The target is carbon monoxide dehydrogenase from Entotheonella, possibly a single domain of it.

Target sequence: MKVNGSHTLKAPIDKVWEFLMDPESISKVLPGCKSLEETQPDVFEGTLEIGIAAVKGSYSGSVQLLDKERPTSYRMIIDGTGKRGFVKGEASIDLKAQDEDTILSYDADTQVGGLIANVGQRMLSGAAKMIINQSLKKLDKELTSDTAE

Starting minibinder sequence: SEEEVDRLVAIALGLVLYVAENPDEEIMKLLDKFFDAMEKAKGYTPEEIEELEKLLEEVLEAVKKLEEKKQ

Predicted structure:
Amino acid sequence: MKVNGSHTLKAPIDKVWEFLMDPESISKVLPGCKSLEETQPDVFEGTLEIGIAAVKGSYSGSVQLLDKERPTSYRMIIDGTGKRGFVKGEASIDLKAQDEDTILSYDADTQVGGLIANVGQRMLSGAAKMIINQSLKKLDKELTSDTAE
Amino acid sequence: SEEEVDRLVAIALGLVLYVAENPDEEIMKLLDKFFDAMEKAKGYTPEEIEELEKLLEEVLEAVKKLEEKKQ
């Protein structure tokens, strides 16, 4: 499964970078995030609860940051697992300053397996883009409403 | 509000998990319509949120019908 996109964030590039590197900050914008902590340098581990009421699932996962070039780029190794399947892969994140704003670009290539793969690539891509876009919209709001971390 | 959107996202993701175990063409088509509408909703205006809620209600109704057949 491949997803890519870009989003303009109304904040300076250094503030965007610091937000992305802070697990407490990221946990506020990631849908369903119950925990996220840096367990080793550049390794983040956490849990997500997806769904509500009778249709709930719990997922555990890790992200390892690689090739960090502050404040413009990094890569991620993604590994997530739950009762209904798994997600494994990598993503690249690029930040570009544009005046006082930041353009965030992402390119992810992941494998999805188990029962969740049965919904097909189109629906998996749609769900992934919804999570990413919602996270980026919340990130933009967090950065514009309070410029201090 | 952001809480309304967070709830819609949570419900939609749960429905993806549901349909993964309970495949159904009508539910999948309705979910695709919801994801298309979410992608188009740039500002989450009250009108956009209301449309998203209606689309999710259609999905939930289809799930209810499927569950009634299983019970």

All structures and binding outcomes here are computed, and none has been tested by experiment.

The first trial is G14F. Gly14, in the binder's first helix, only grazes the target's Gly51 and Val55. The predicted verdict is a large loss against the parent, here the starting design. With phenylalanine, the binder has no reliably modelled position on the target. Glycine probably lets the helix approach closely, leaving no room for a ring.

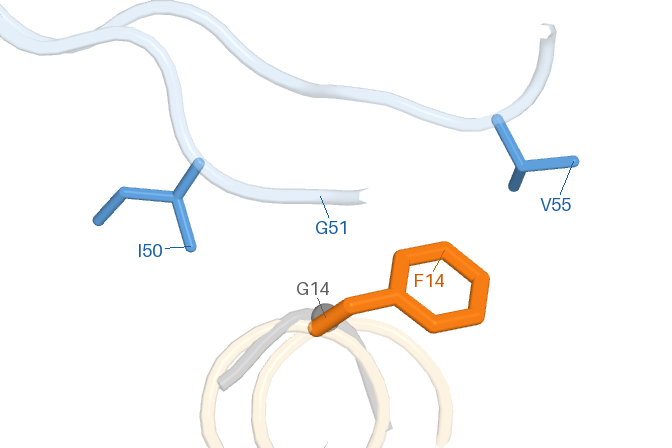
G14F near the target's Ile50, Gly51 and Val55, with the old side chain gray, the new one orange and target residues blue. Dashes in these pictures mark polar contacts in a single prediction; the discussion ignores those that don't recur across predictions.

V9Y replaces a first-helix valine that rests against the target's Pro31, Met130 and Gln134. The complex is predicted to be looser than the parent's. Tyrosine keeps Met130 and Gln134 but loses Pro31, and the binder's Met28 parts from the target's Met123. The site appears to suit a compact side chain.

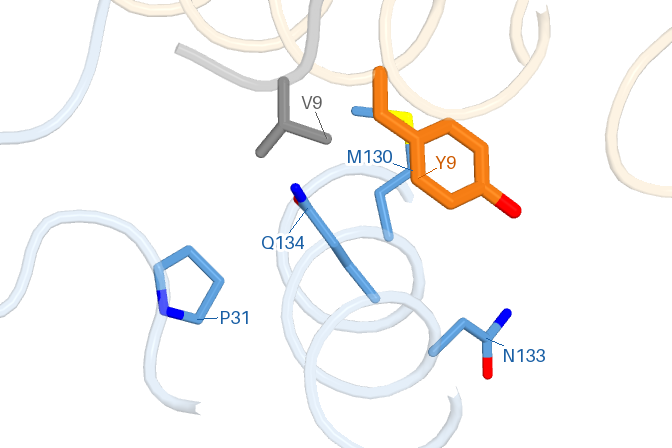
V9Y with the target's Pro31, Met130, Asn133 and Gln134.

D32Q alters the binder's second helix, where Asp32 forms a salt bridge with the target's Arg122. The computed outcome is a gain, and this design becomes the parent. Glutamine gives up the bridge, but lies against Arg122 and Met123 and hydrogen-bonds to the Met123 backbone. Its longer reach and amide donor may help in this setting.

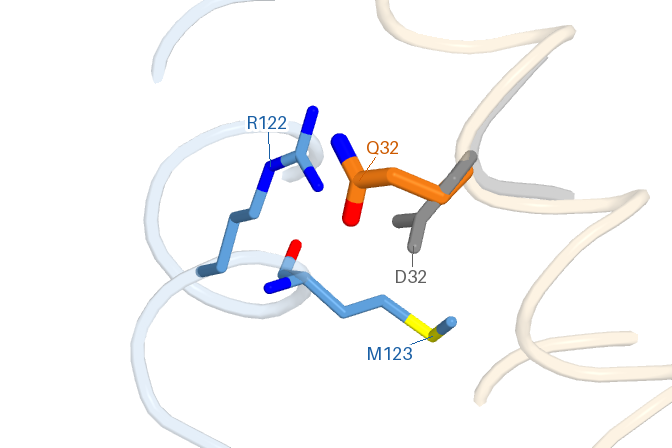
D32Q with the target's Arg122 and Met123.

E39L, also in the second helix, replaces a glutamate paired with the target's Lys129. In a word, the prediction is worse. Leucine still touches the lysine but cannot balance its charge, so nonpolar contact seems a poor exchange for this salt bridge.

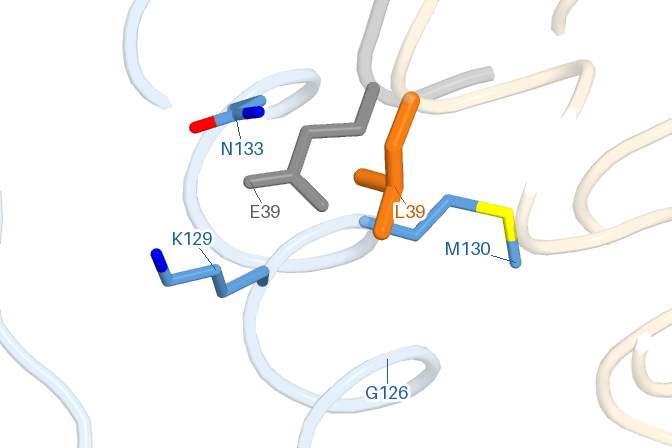
E39L with the target's Gly126, Lys129, Met130 and Asn133.

V16N changes a first-helix valine that sits against the target's Val119. The modelled verdict is a heavy loss. No dependable bound arrangement emerges, plausibly because burying an amide against a hydrophobic surface strips away its water without supplying hydrogen-bond partners.

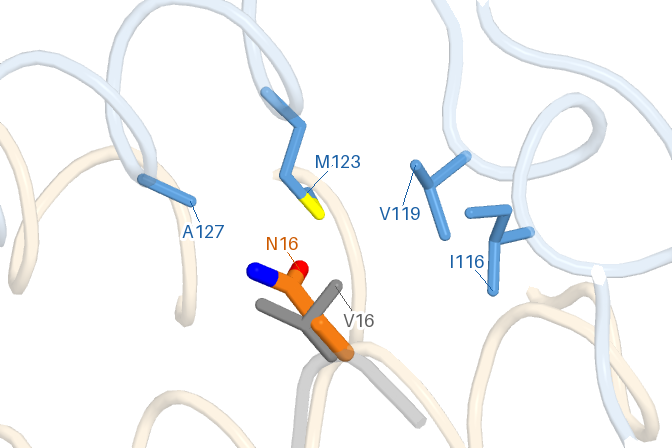
V16N with the target's Ile116, Val119, Met123 and Ala127.

L13V shortens a first-helix leucine that nestles among the target's Ile50, Met130 and Ile131. The complex is expected to be far looser than the parent's. Valine merely brushes Met130 and reaches neither isoleucine. Hydrophobic character alone is apparently insufficient without the length to fill this site.

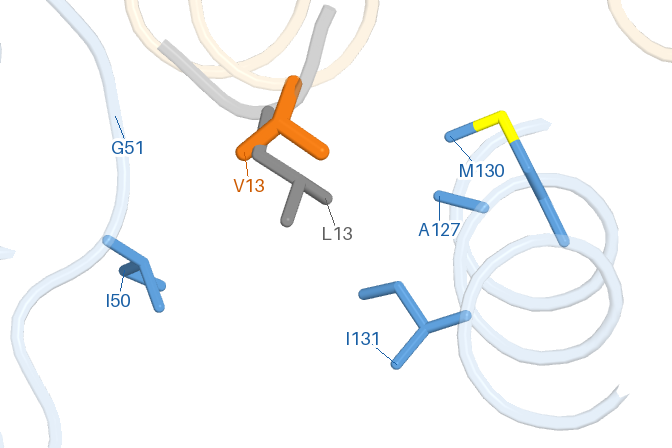
L13V with the target's Ile50, Gly51, Ala127, Met130 and Ile131.

E2S lies at the start of the first helix, where Glu2 makes a salt bridge with the target's Lys141. Relative to the parent, the predicted outcome is a gain, and E2S joins D32Q in the new parent. Serine only skims the target's Gln134, Lys138 and Lys141. However, the binder's Val5, Asp6 and Ala20 now settle against the target's Gln134, Lys138 and Leu115, respectively. The smaller residue may let the whole helix seat more closely.

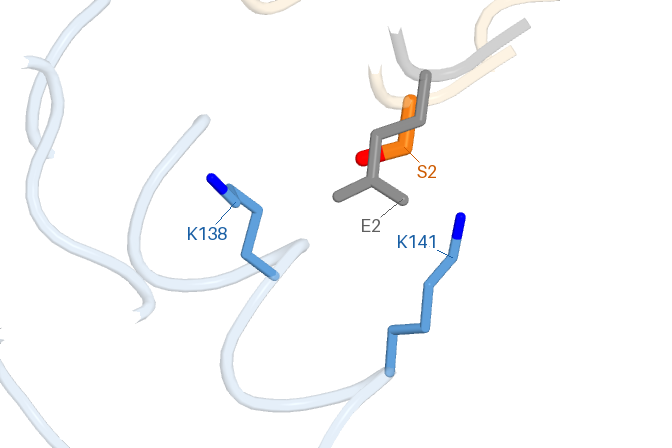
E2S with the target's Lys138 and Lys141.

I11T changes a first-helix isoleucine that leans on Ile52 in a target loop. The prediction is best summed up as neutral, and the parent is kept. Threonine, also β-branched, preserves that contact, although the binder's Val5 and Asp6 lose their packing against the target. The position seems to tolerate some polarity.

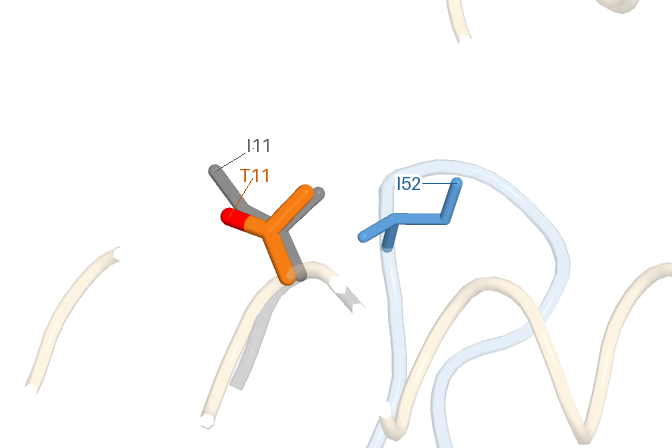
I11T with the target's Ile52.

F34L replaces a second-helix phenylalanine that has only a glancing contact with the target's Met130. The computed verdict is a large loss. Leucine makes no persistent target contact, the binder's Val5 leaves the target's Gln134, and the binder's Lys42 loses a backbone hydrogen bond to the target's Lys137. These distant changes suggest that the ring supports the arrangement of the binder's helices.

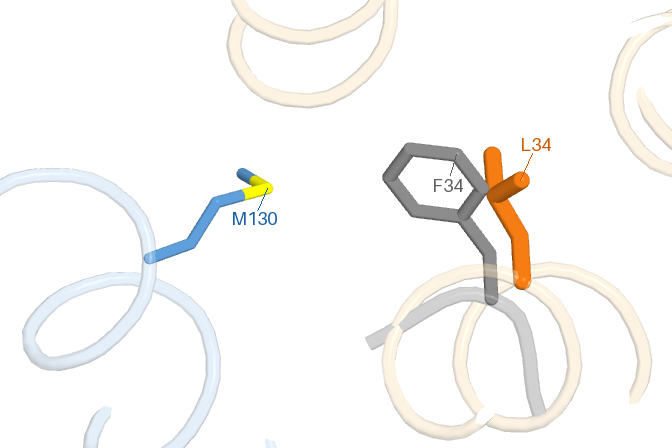
F34L with the target's Met130.

F34M puts a longer, flexible chain in place of the same ring at the fringe of Met130. This complex is predicted to be much looser than the parent's. Methionine also fails to hold a target contact. The same Val5 and Lys42 interactions disappear, along with the hydrogen bond from the binder's Gln32 to the target's Met123. Neither replacement seems able to supply the ring's rigid bulk.

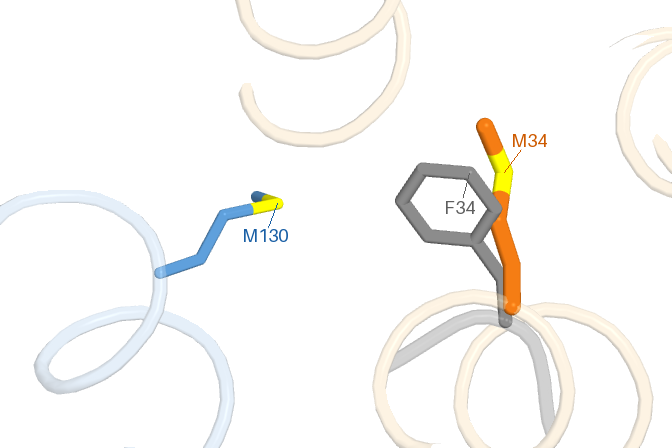
F34M with the target's Met130.

L13M returns to the leucine set among the target's Ile50, Met130 and Ile131. Measured against the parent, the predicted outcome is a wash, so leucine stays. Methionine reaches the same partners. Taken with L13V, this suggests that the site needs hydrophobic reach more than one exact shape.

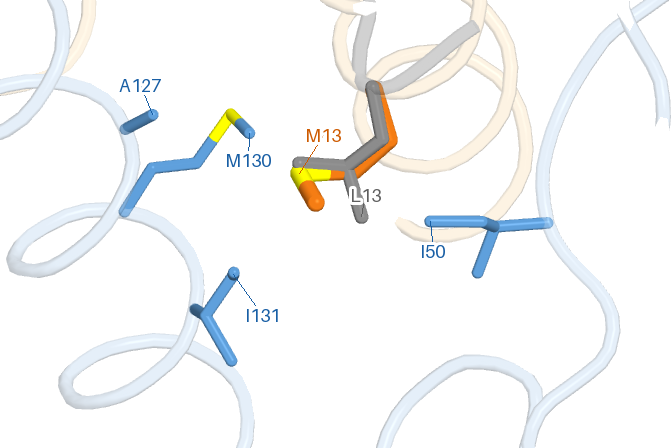
L13M with the target's Ile50, Ala127, Met130 and Ile131.

V9M revisits the valine beside the target's Pro31, Met130 and Gln134. The one-word prediction is worse. Methionine retains these contacts, but elsewhere the binder's Asp6, Ala12 and Tyr18 lose their packing against the target's Lys138, Met130 and Val55, respectively. As with tyrosine, extra bulk probably nudges the binder out of position.

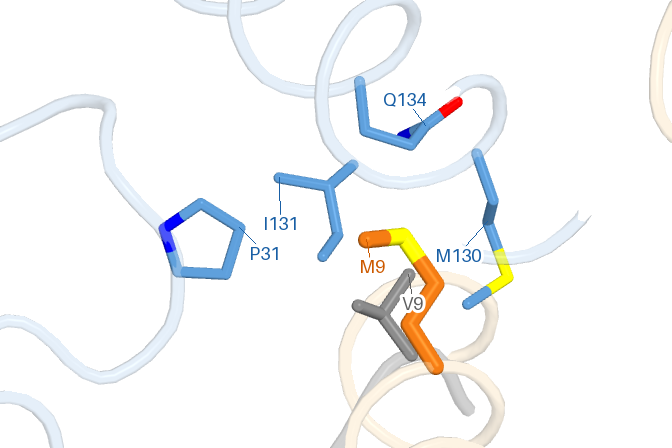
V9M with the target's Pro31, Met130, Ile131 and Gln134.

M38F replaces a second-helix methionine lying against the target's Met130. The modelled verdict is a gain, and the parent now carries M38F as well. Phenylalanine keeps that contact, while the binder's Phe34, one turn away, comes to rest more fully on Met130. Aromatic rings pair well with methionine's polarizable sulfur, and these neighbours may enclose it more snugly.

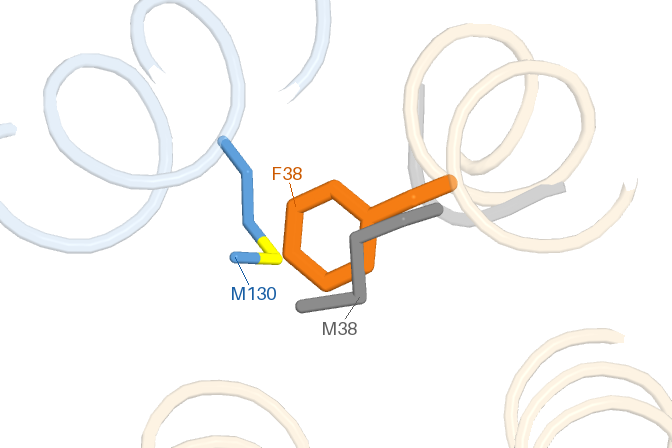
M38F with the target's Met130.

A12P changes a first-helix alanine that also touches the target's Met130. The complex is expected to be looser than the parent's. Proline has no lasting target contact. The binder's Leu13 picks up the target's Ala127, but the binder's Val5 and Asp6 lose interactions with the target's Gln134 and Lys138. Lacking a backbone NH, proline probably distorts the helix.

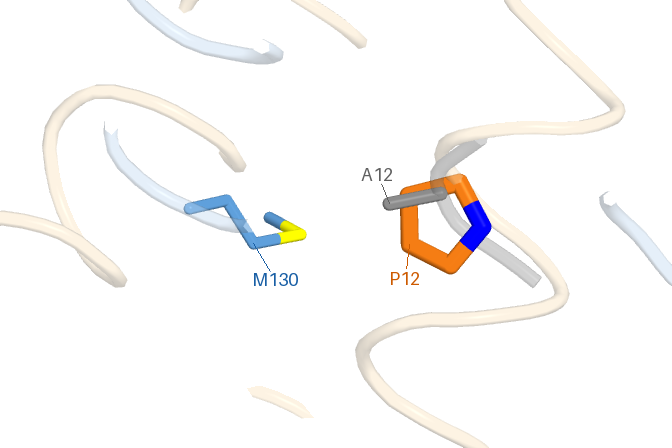
A12P with the target's Met130.

E68A is in the binder's third helix, where Glu68 makes no sustained contact with the target. The computed outcome is level with the parent, which is retained. Alanine makes no such contact either, and as a good helix former it presumably leaves the fold undisturbed.

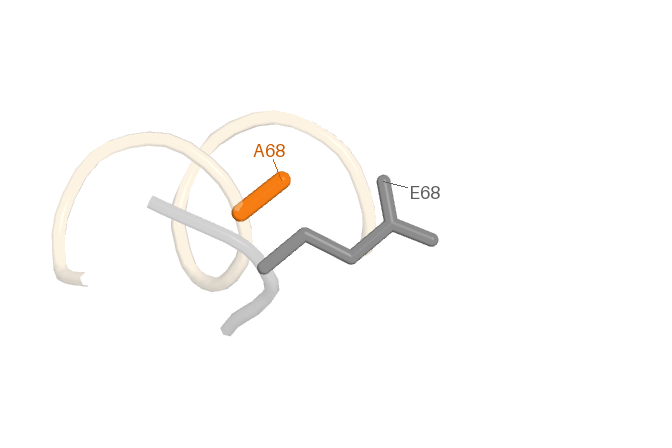
E68A, with no target residue close enough to be drawn.

Q32D restores the original aspartate in place of the glutamine that touches the target's Arg122 and Met123 and hydrogen-bonds to the latter's backbone. In a word, the prediction is neutral, and glutamine stays. Aspartate keeps only packing against Arg122. The contacts do not explain why losing the hydrogen bond costs so little. Glutamine's earlier advantage may depend on context, since E2S and M38F have been added in the meantime.

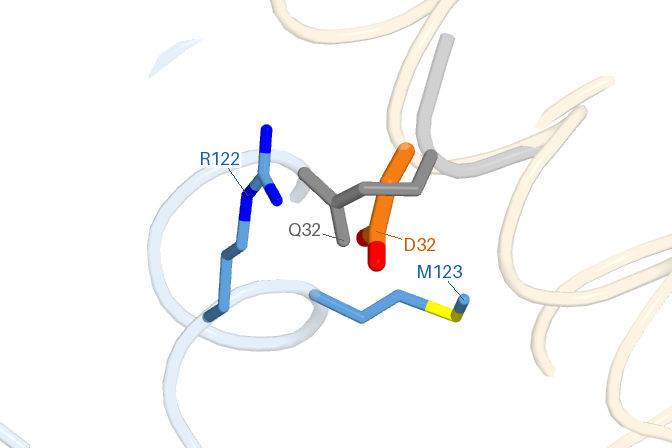
Q32D with the target's Arg122 and Met123.

The best design combines E2S+D32Q+M38F. It has a confidently modelled interface and is predicted to bind far better than the starting design.

Final sequence: SSEEVDRLVAIALGLVLYVAENPDEEIMKLLQKFFDAFEKAKGYTPEEIEELEKLLEEVLEAVKKLEEKKQ

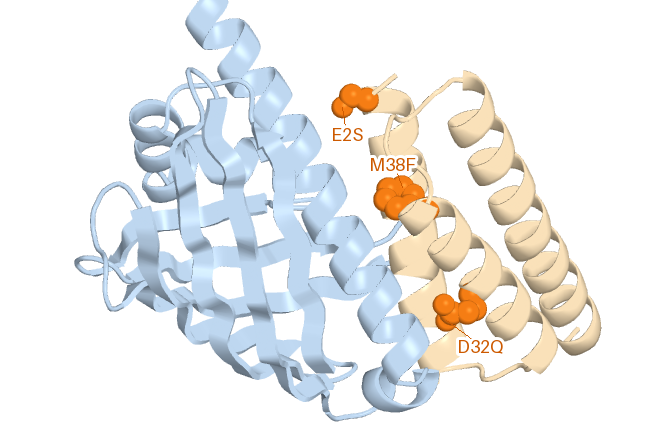
The final complex, with the target pale blue, the binder pale orange and the side chains that differ from the start as orange spheres.

For this target, the predictions favor a closely fitted hydrophobic face, built from the binder's first two helices, that covers the target's Ile50, Val119, Met123, Met130 and Ile131. On the first helix, they favor glycine at 14, compact valine at 9, helix-compatible alanine at 12, leucine or methionine at 13, and a nonpolar residue at 16. On the second, they favor phenylalanine at 34 and 38, around the target's Met130. The binder's Leu17, Leu31 and Phe35 also contribute to the modelled face, though no trial tests them.

At the polar rim, the predictions favor keeping the binder's Glu39 opposite the target's Lys129, but prefer serine at binder position 2 to a salt-bridging glutamate. The binder's Asp6, Glu21 and Asp36 pair with the target's Lys138, Arg84 and Arg122, respectively, and are likewise untested. Binder position 32 accepts glutamine or aspartate in the final setting, 11 accepts threonine, and 68 accepts alanine. The changes to avoid, on these predictions, are added bulk at 9 or 14, a shorter chain at 13, proline at 12, a polar amide at 16, and loss of the ring at 34 or the charge at 39.